The target is the STAS domain-containing protein from Georgenia.

Target sequence: MARAQEAGWVSVLASETATRLVLTGELDEAVIHDLRAAVDAAARRALPTEIDARNVTFMDSSSVAALTRLAARLSTRPRLIEPPELLRFLLDVTKLDEAMDVVEQDPGFVGEPLHRKPDVTPA

Starting binder sequence: SPDDILEELADILIEIIERMLERFSERFAGSPAYERLRKEVNSRIDEIRSSPPSEDTVDDLLSLFNALVRAPMKALRQ

Co-folded model of the target and the binder:
Amino acid sequence: MARAQEAGWVSVLASETATRLVLTGELDEAVIHDLRAAVDAAARRALPTEIDARNVTFMDSSSVAALTRLAARLSTRPRLIEPPELLRFLLDVTKLDEAMDVVEQDPGFVGEPLHRKPDVTPA
Amino acid sequence: SPDDILEELADILIEIIERMLERFSERFAGSPAYERLRKEVNSRIDEIRSSPPSEDTVDDLLSLFNALVRAPMKALRQ
Repeated sequence: MARAQEAGWVSVLASETATRLVLTGELDEAVIHDLRAAVDAAARRALPTEIDARNVTFMDSSSVAALTRLAARLSTRPRLIEPPELLRFLLDVTKLDEAMDVVEQDPGFVGEPLHRKPDVTPA
Repeated sequence: SPDDILEELADILIEIIERMLERFSERFAGSPAYERLRKEVNSRIDEIRSSPPSEDTVDDLLSLFNALVRAPMKALRQ
């Protein structure tokens, strides 16, 4: 794409006790399928789930909806790690902040990539 | 009915968009870029409310939501 530094990508890290979604860039129609797959994977693991969105620069309505559905499927509130101002604003106006906890300082995560697939743009 | 579902979705989206404007007014009142955005959004909501809700209504509101997400970042940077 012409603006690679703004391109979105999604990855999933897994440990025996937790799942972390790592979201970067512009989350829109170009990556919505990857985001939905990551959400589904995290929900199926049914473990404490963290969302690292510190490098997100844009989220469209579909991406917000995917995170909303993740929160509804998990038994504990997902933890949003060091969210940028954009995501804090989106949580507030959509009331998604009632379904997530904000963590201001990353406690760290030790885990392995959950999914690796040789697609057009592998992470 | 299907029309009731569309009306509920439209109401929810308008509520979210209006809340976005409230937050912007708290933080960016006096910015020329914000004032232009506010006027555009209010005018667009008035246009959308002038007709019964349809699938086009929901699509228009989703597009407006996406535009607001992108535009506020620019206003914040000045």

All structures and outcomes described here are computed predictions, and none has been measured in an experiment.

## Round 1: position 69

We begin in the binder's third helix, with V to H at position 69. The valine rests against target F58 and L90.

Predicted affinity falls sharply, and the model cannot place the variant reliably. A larger, polar ring is probably a poor match for these hydrophobic neighbors. The starting design remains our reference, the best design so far.

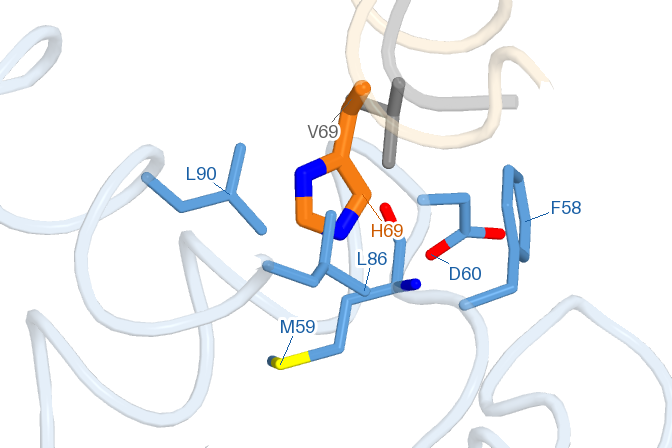
V to H at position 69, overlaid on the earlier pose near target F58, L86 and L90, with the old side chain gray, the new one orange and target residues blue. The close-ups each come from a single predicted structure, whose polar contacts are dashed; the text counts only contacts that most of the models share.

## Round 2: position 24

Over in the binder's first helix, the mutation is F to L at position 24, where the phenylalanine lies against target F89.

This variant is expected to be a stronger binder, and it becomes the reference. L24 touches the same residue, so the contacts alone don't explain the gain. Leucine may simply fit more comfortably while keeping the site hydrophobic.

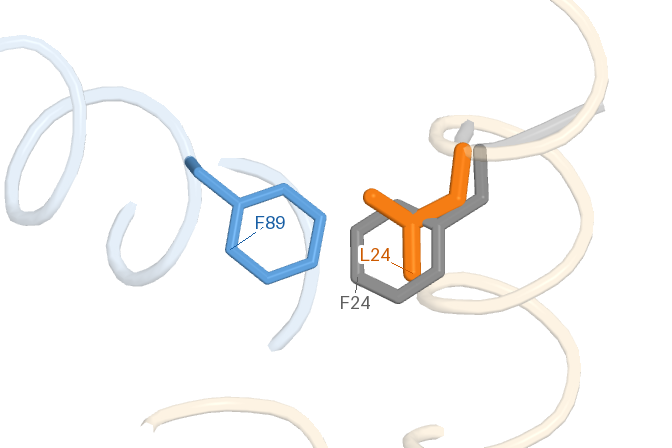
F to L at position 24, beside target F89.

## Round 3: position 16

Staying in the first helix, we have I to L at position 16. The isoleucine sits against target V93 and T94.

The predicted effect is strongly negative, with no dependable binding arrangement, so the reference stands. These two side chains have the same size but branch at different points, which suggests that shape matters here.

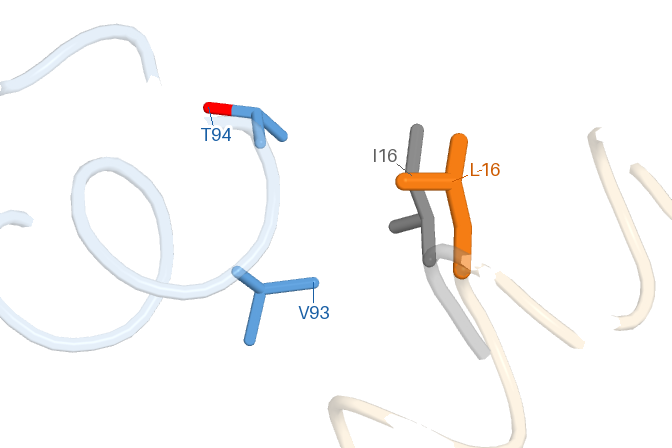
I to L at position 16, near target V93 and T94.

## Round 4: positions 16 and 69

Two mutations come together: I to M at position 16 and V to I at position 69. In the reference, I16 meets target V93 and T94, and V69 meets target F58.

The pair is expected to reduce affinity greatly and is dropped. Its placement on the target is uncertain. Both replacements are hydrophobic, so shape may again be the issue, though we cannot say at which site.

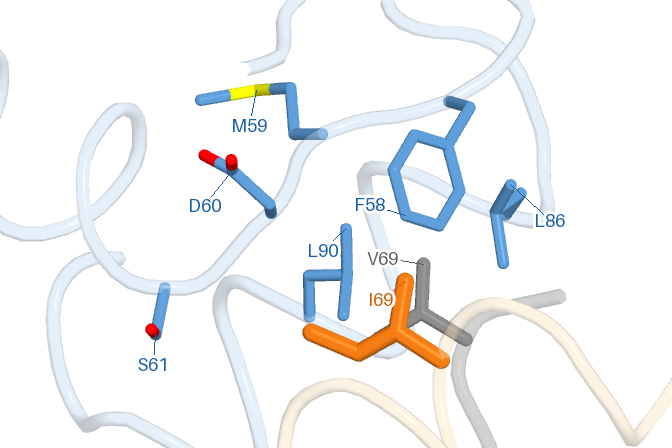
V to I at position 69, near target F58, L86 and L90.

## Round 5: position 65

Next is F to V at position 65, in the third helix. The aromatic ring contacts target S61 and L90.

The result is a much poorer predicted binder, without a trustworthy pose, and we keep F65. Valine is likely too short to fill the space the ring occupies.

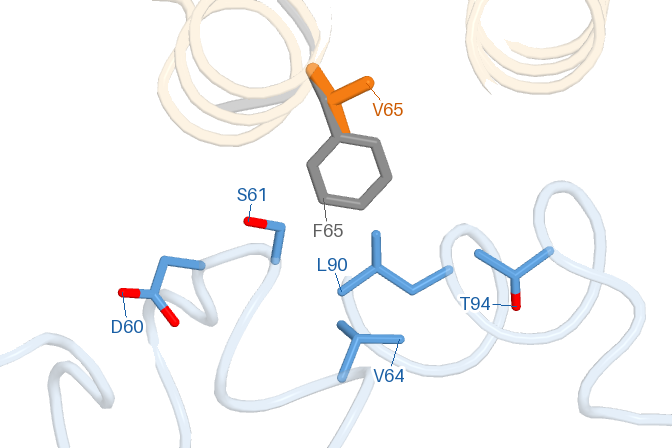
V in place of F at position 65, overlaid on the earlier pose near target S61 and L90.

## Round 6: positions 27 and 65

This round combines R to Y at position 27 with F to L at position 65. R27, in the first helix, forms a salt bridge with target E85, while F65 touches target S61 and L90.

Predicted affinity falls steeply, and neither mutation is kept. The model finds no convincing way to seat this binder. It gives up both a charge pair and an aromatic ring, and either could be responsible.

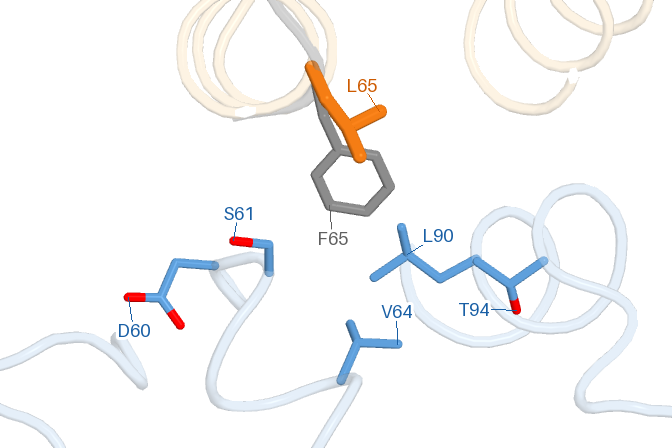
F to L at position 65, overlaid on the earlier pose near target S61 and L90.

## Round 7: position 62

Now take L to Q at position 62, a third-helix residue that only grazes target S61.

The mutation is expected to enhance affinity, giving us a new reference. Q62 lightly brushes target S61 and S62, and binder F65 gains a contact with target D60. A polar amide plausibly suits this serine-lined edge better than leucine, although no new hydrogen bond appears.

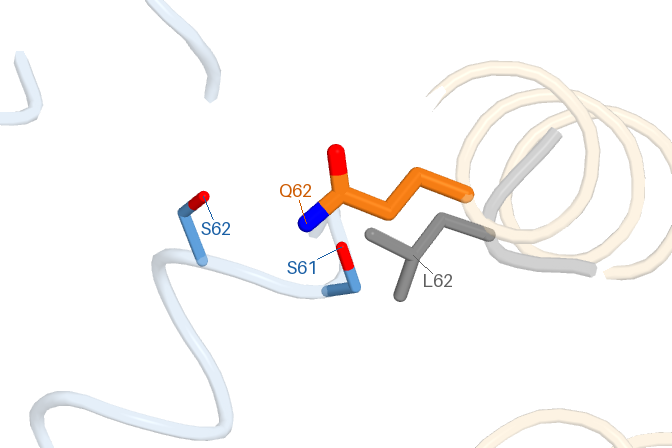
L to Q at position 62, beside target S61 and S62.

## Round 8: position 76

Near the end of the third helix comes L to M at position 76. The leucine has no consistent contact with the target.

Predicted affinity is essentially unchanged, and the reference holds. Methionine doesn't engage the target either, which probably explains the indifference.

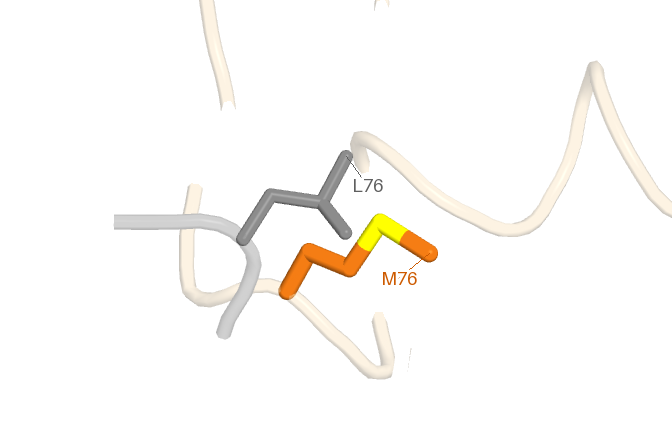
L to M at position 76, with no target residue close enough to be drawn.

## Round 9: position 24

Here we make L to P at position 24, replacing the leucine that leans on target F89.

This is expected to be a far weaker binder, so L24 stays. The binder shifts on the target, and both P24 and its neighbor R23 lose hold of target F89. Proline lacks the backbone NH that a helix needs, so it likely distorts this stretch.

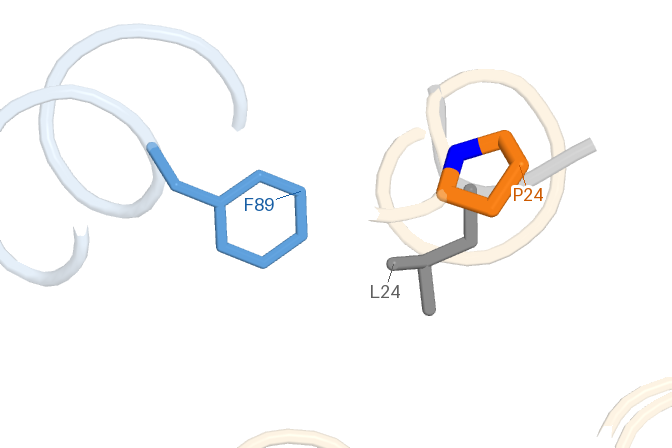
L to P at position 24, near target F89.

## Round 10: positions 19 and 66

The mutations are R to K at position 19 and N to D at position 66. R19, in the first helix, hydrogen-bonds to the backbone of target V93 and touches both V93 and the like-charged K95. N66, in the third, hydrogen-bonds to the backbone of target S61 and touches F58 and D60.

Together their predicted effect is heavily negative, and both are discarded. K19 retains only the contact with target V93. D66 still meets target F58 and D60, but its hydrogen bond is gone too. Aspartate cannot donate as asparagine does, and it may be repelled by target D60, but this round cannot separate the two mutations.

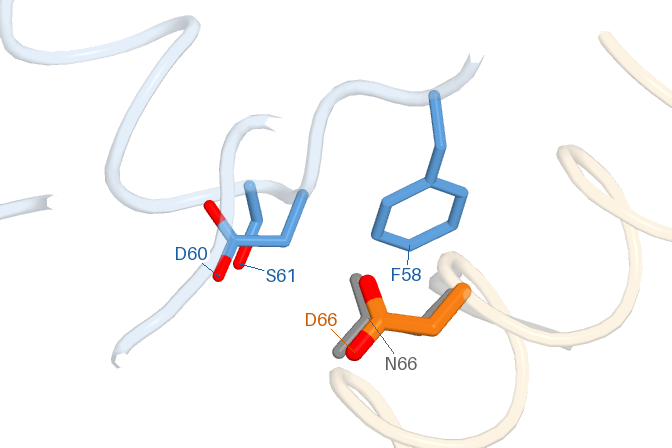
N to D at position 66, among target F58, D60 and S61.

## Round 11: position 19

Consider R to H at position 19, on its own. The arginine reaches the backbone of target V93 and lies alongside target K95.

Predicted affinity falls a long way, leaving the reference in place. With no reliable pose to inspect, we can only infer that the shorter, mostly neutral histidine cannot stand in for a long, flexible, charged chain.

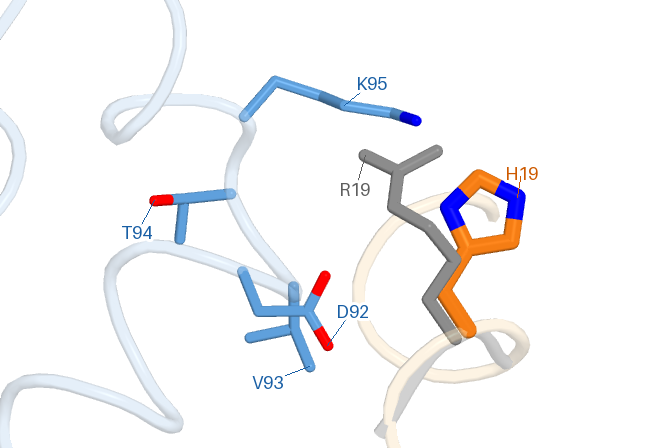
R to H at position 19, overlaid on the earlier pose near target D92, V93 and K95.

## Round 12: position 69

We turn to V to F at position 69. In the present reference, the valine nestles against target F58 and L86.

The variant is a far poorer predicted binder and is set aside. F69 actually touches more of the target, adding F89 and L90. Elsewhere, though, binder I16 loses target V93, binder R23 loses target F89, and binder N66 loses its hydrogen bond to target S61. The ring seems to act as a wedge, consistent with a site that has little room beyond valine.

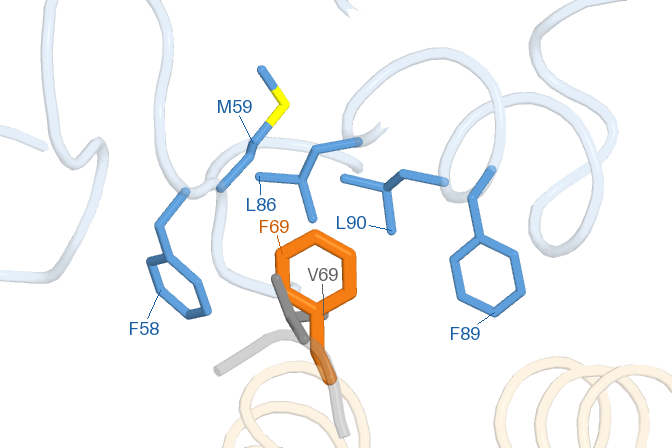
V to F at position 69, among target F58, L86, F89 and L90.

## Round 13: positions 72 and 73

Two neighbors in the third helix change: P to L at position 72 and M to Q at position 73. Neither holds a stable contact with the target in the reference.

Predicted affinity rises, and this design takes over as the reference. L72 settles against target L86 and F89. Q73 hydrogen-bonds to target E26 and the T57 backbone, while touching F58 and L86. Further along, binder L76 now meets target E85 and L86, and binder R77 gains a salt bridge with target E6.

Removing proline may regularize the helix, and glutamine may anchor it at a polar rim. The credit belongs to the pair.

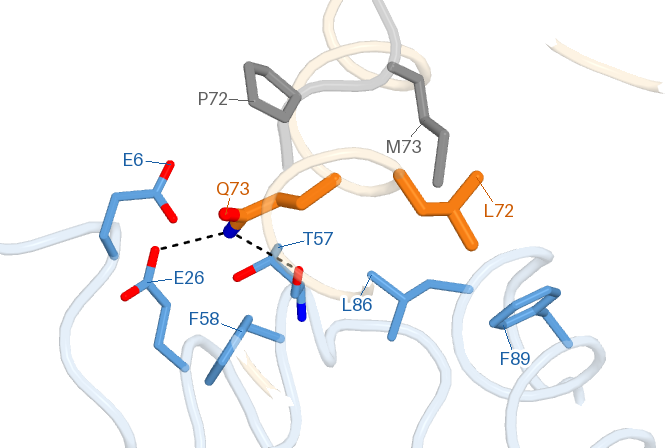
P to L at position 72 and M to Q at position 73, with the old binder overlaid on the new pose near target E26, T57, F58, L86 and F89.

## Round 14: position 70

R to E at position 70 reverses a charge in the third helix. The arginine forms salt bridges with target E26 and D28 and rests on target F58.

The predicted effect is about neutral, so R70 is retained. E70 loses both bridges and only skims target F58. Perhaps these charge pairs add little because water competes for them.

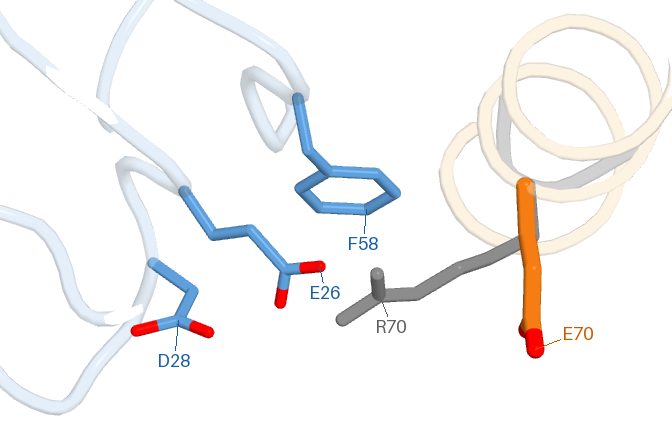
R to E at position 70, near target E26, D28 and F58.

## Round 15: position 19

This time R to K at position 19 comes alone. The arginine still has its hydrogen bond to the target V93 backbone and its contacts with V93 and K95.

The variant is expected to bind about as well, and the reference is unchanged. K19 keeps only the contact with target V93, and binder R70 loses its bridge to target D28. So the hydrogen bond looks dispensable, provided the chain stays long and positive. That points toward D66 as the trouble in round 10, although the reference has changed since then.

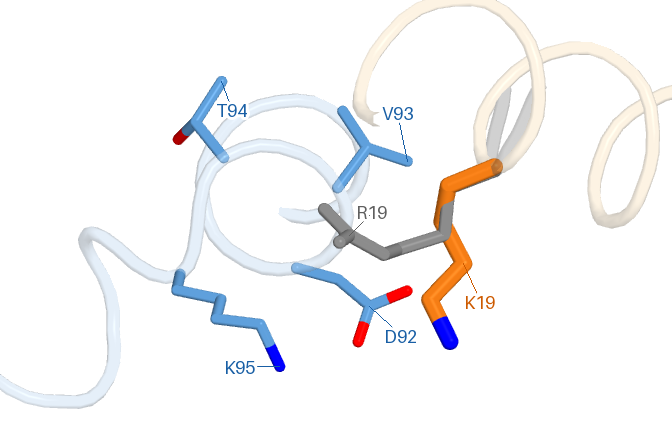
R to K at position 19, near target V93 and K95.

## Round 16: positions 24 and 65

We pair L to I at position 24 with F to H at position 65. L24 contacts target F89, and F65 spans target D60, S61 and L90.

These mutations are expected to reduce affinity severely and are not carried forward. I24 still touches target F89, whereas H65 keeps only target S61. Losing the hydrophobic contact with target L90 is a plausible cause, but I24 may contribute.

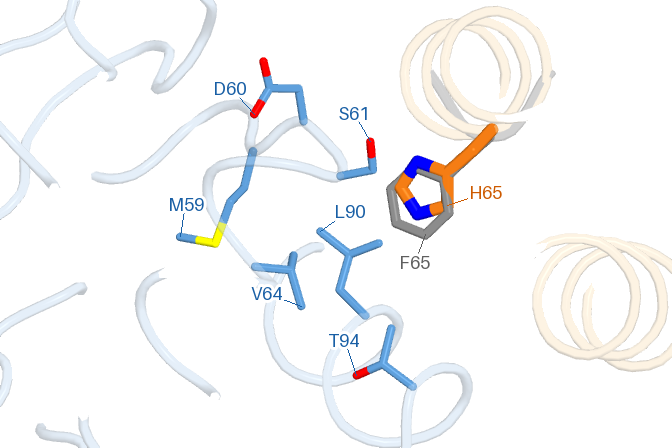
F to H at position 65, near target D60, S61 and L90.

## Round 17: positions 20 and 23

Both mutations lie in the first helix: M to Y at position 20 and R to Y at position 23. M20 touches target F89 and V93, while R23 touches target F89 and forms a salt bridge with D92.

A much weaker binder is expected, and the reference stays. Both tyrosines reach target F89, but the V93 contact and the D92 bridge disappear, and binder L24 no longer meets target F89. Two bulky rings may crowd this patch, though their separate effects are unknown.

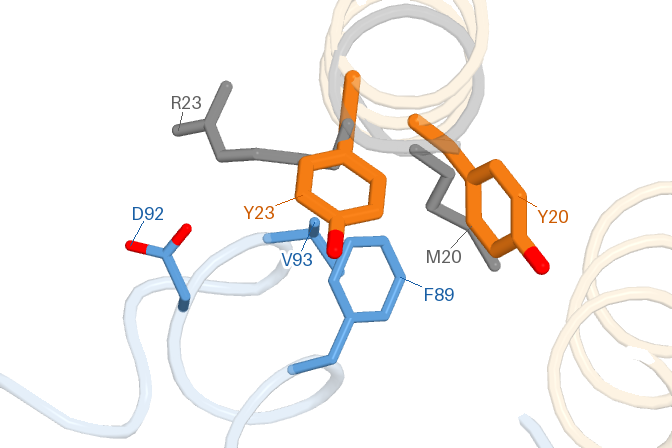
M to Y at position 20 and R to Y at position 23, near target F89, D92 and V93.

## Round 18: position 77

At the tip of the third helix we try R to Q at position 77. The arginine makes salt bridges with target E6 and E26.

Predicted affinity hardly moves, so we keep the arginine. Q77 has no lasting target contact, and binder R70 loses its bridge to target D28. As in round 14, charge pairs on this acidic rim appear to count for little.

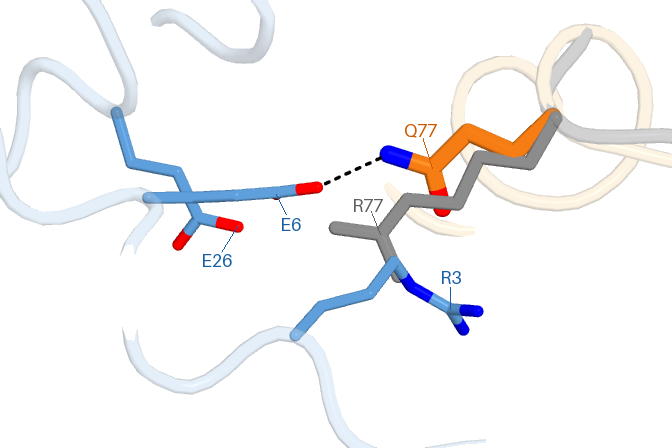
R to Q at position 77, near target E6 and E26.

## Round 19: position 76

We revisit L to M at position 76, now that the leucine lies against target E85 and L86.

The variant is a comparable predicted binder and does not displace the reference. M76 keeps both contacts, while binder L72 loses target L86. Either hydrophobic chain seems adequate here.

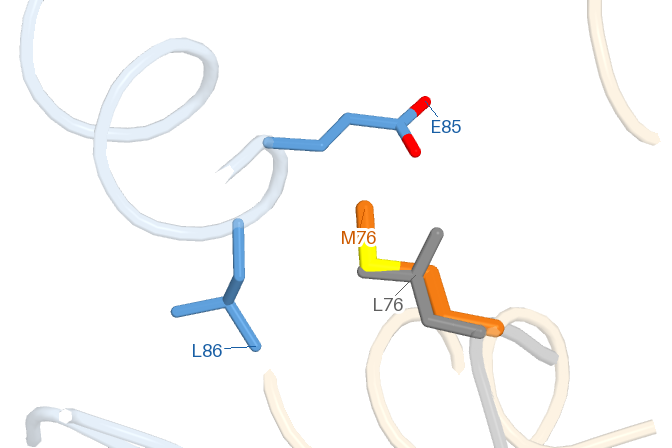
L to M at position 76, beside target E85 and L86.

## What this target wants

The best design is the one from round 13, a far better predicted binder than the start, with a confidently modelled interface. It carries F to L at position 24, L to Q at position 62, P to L at position 72 and M to Q at position 73.

Final binder sequence: SPDDILEELADILIEIIERMLERLSERFAGSPAYERLRKEVNSRIDEIRSSPPSEDTVDDLQSLFNALVRALQKALRQ

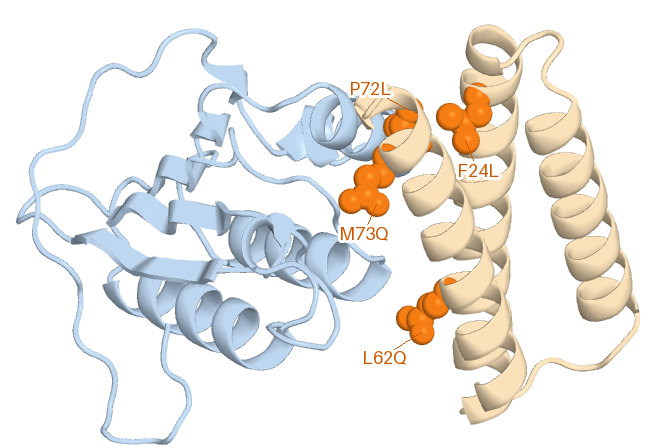
The whole final complex, with the target pale blue, the binder pale orange and the side chains that differ from the start as orange spheres.

The predictions favor two binder helices fitted closely over target F58, L86, F89, L90 and V93. On the binder, that means branched I16, aromatic F65, small V69 and a helix-friendly leucine at 24. Around this core they favor a long positive chain at 19, polar Q62, and L72 together with Q73. Binder M20, R23, R27 and N66 are worth keeping, although each was changed only alongside another residue.

There is more freedom at binder positions 70 and 77, whose salt bridges can be given up one residue at a time, and at 76, which accepts leucine or methionine. The predictions argue against proline within the contacting helices, histidine at 19 or 69, a small residue at 65, and extra bulk at 69, where new contacts come at the expense of the surrounding fit.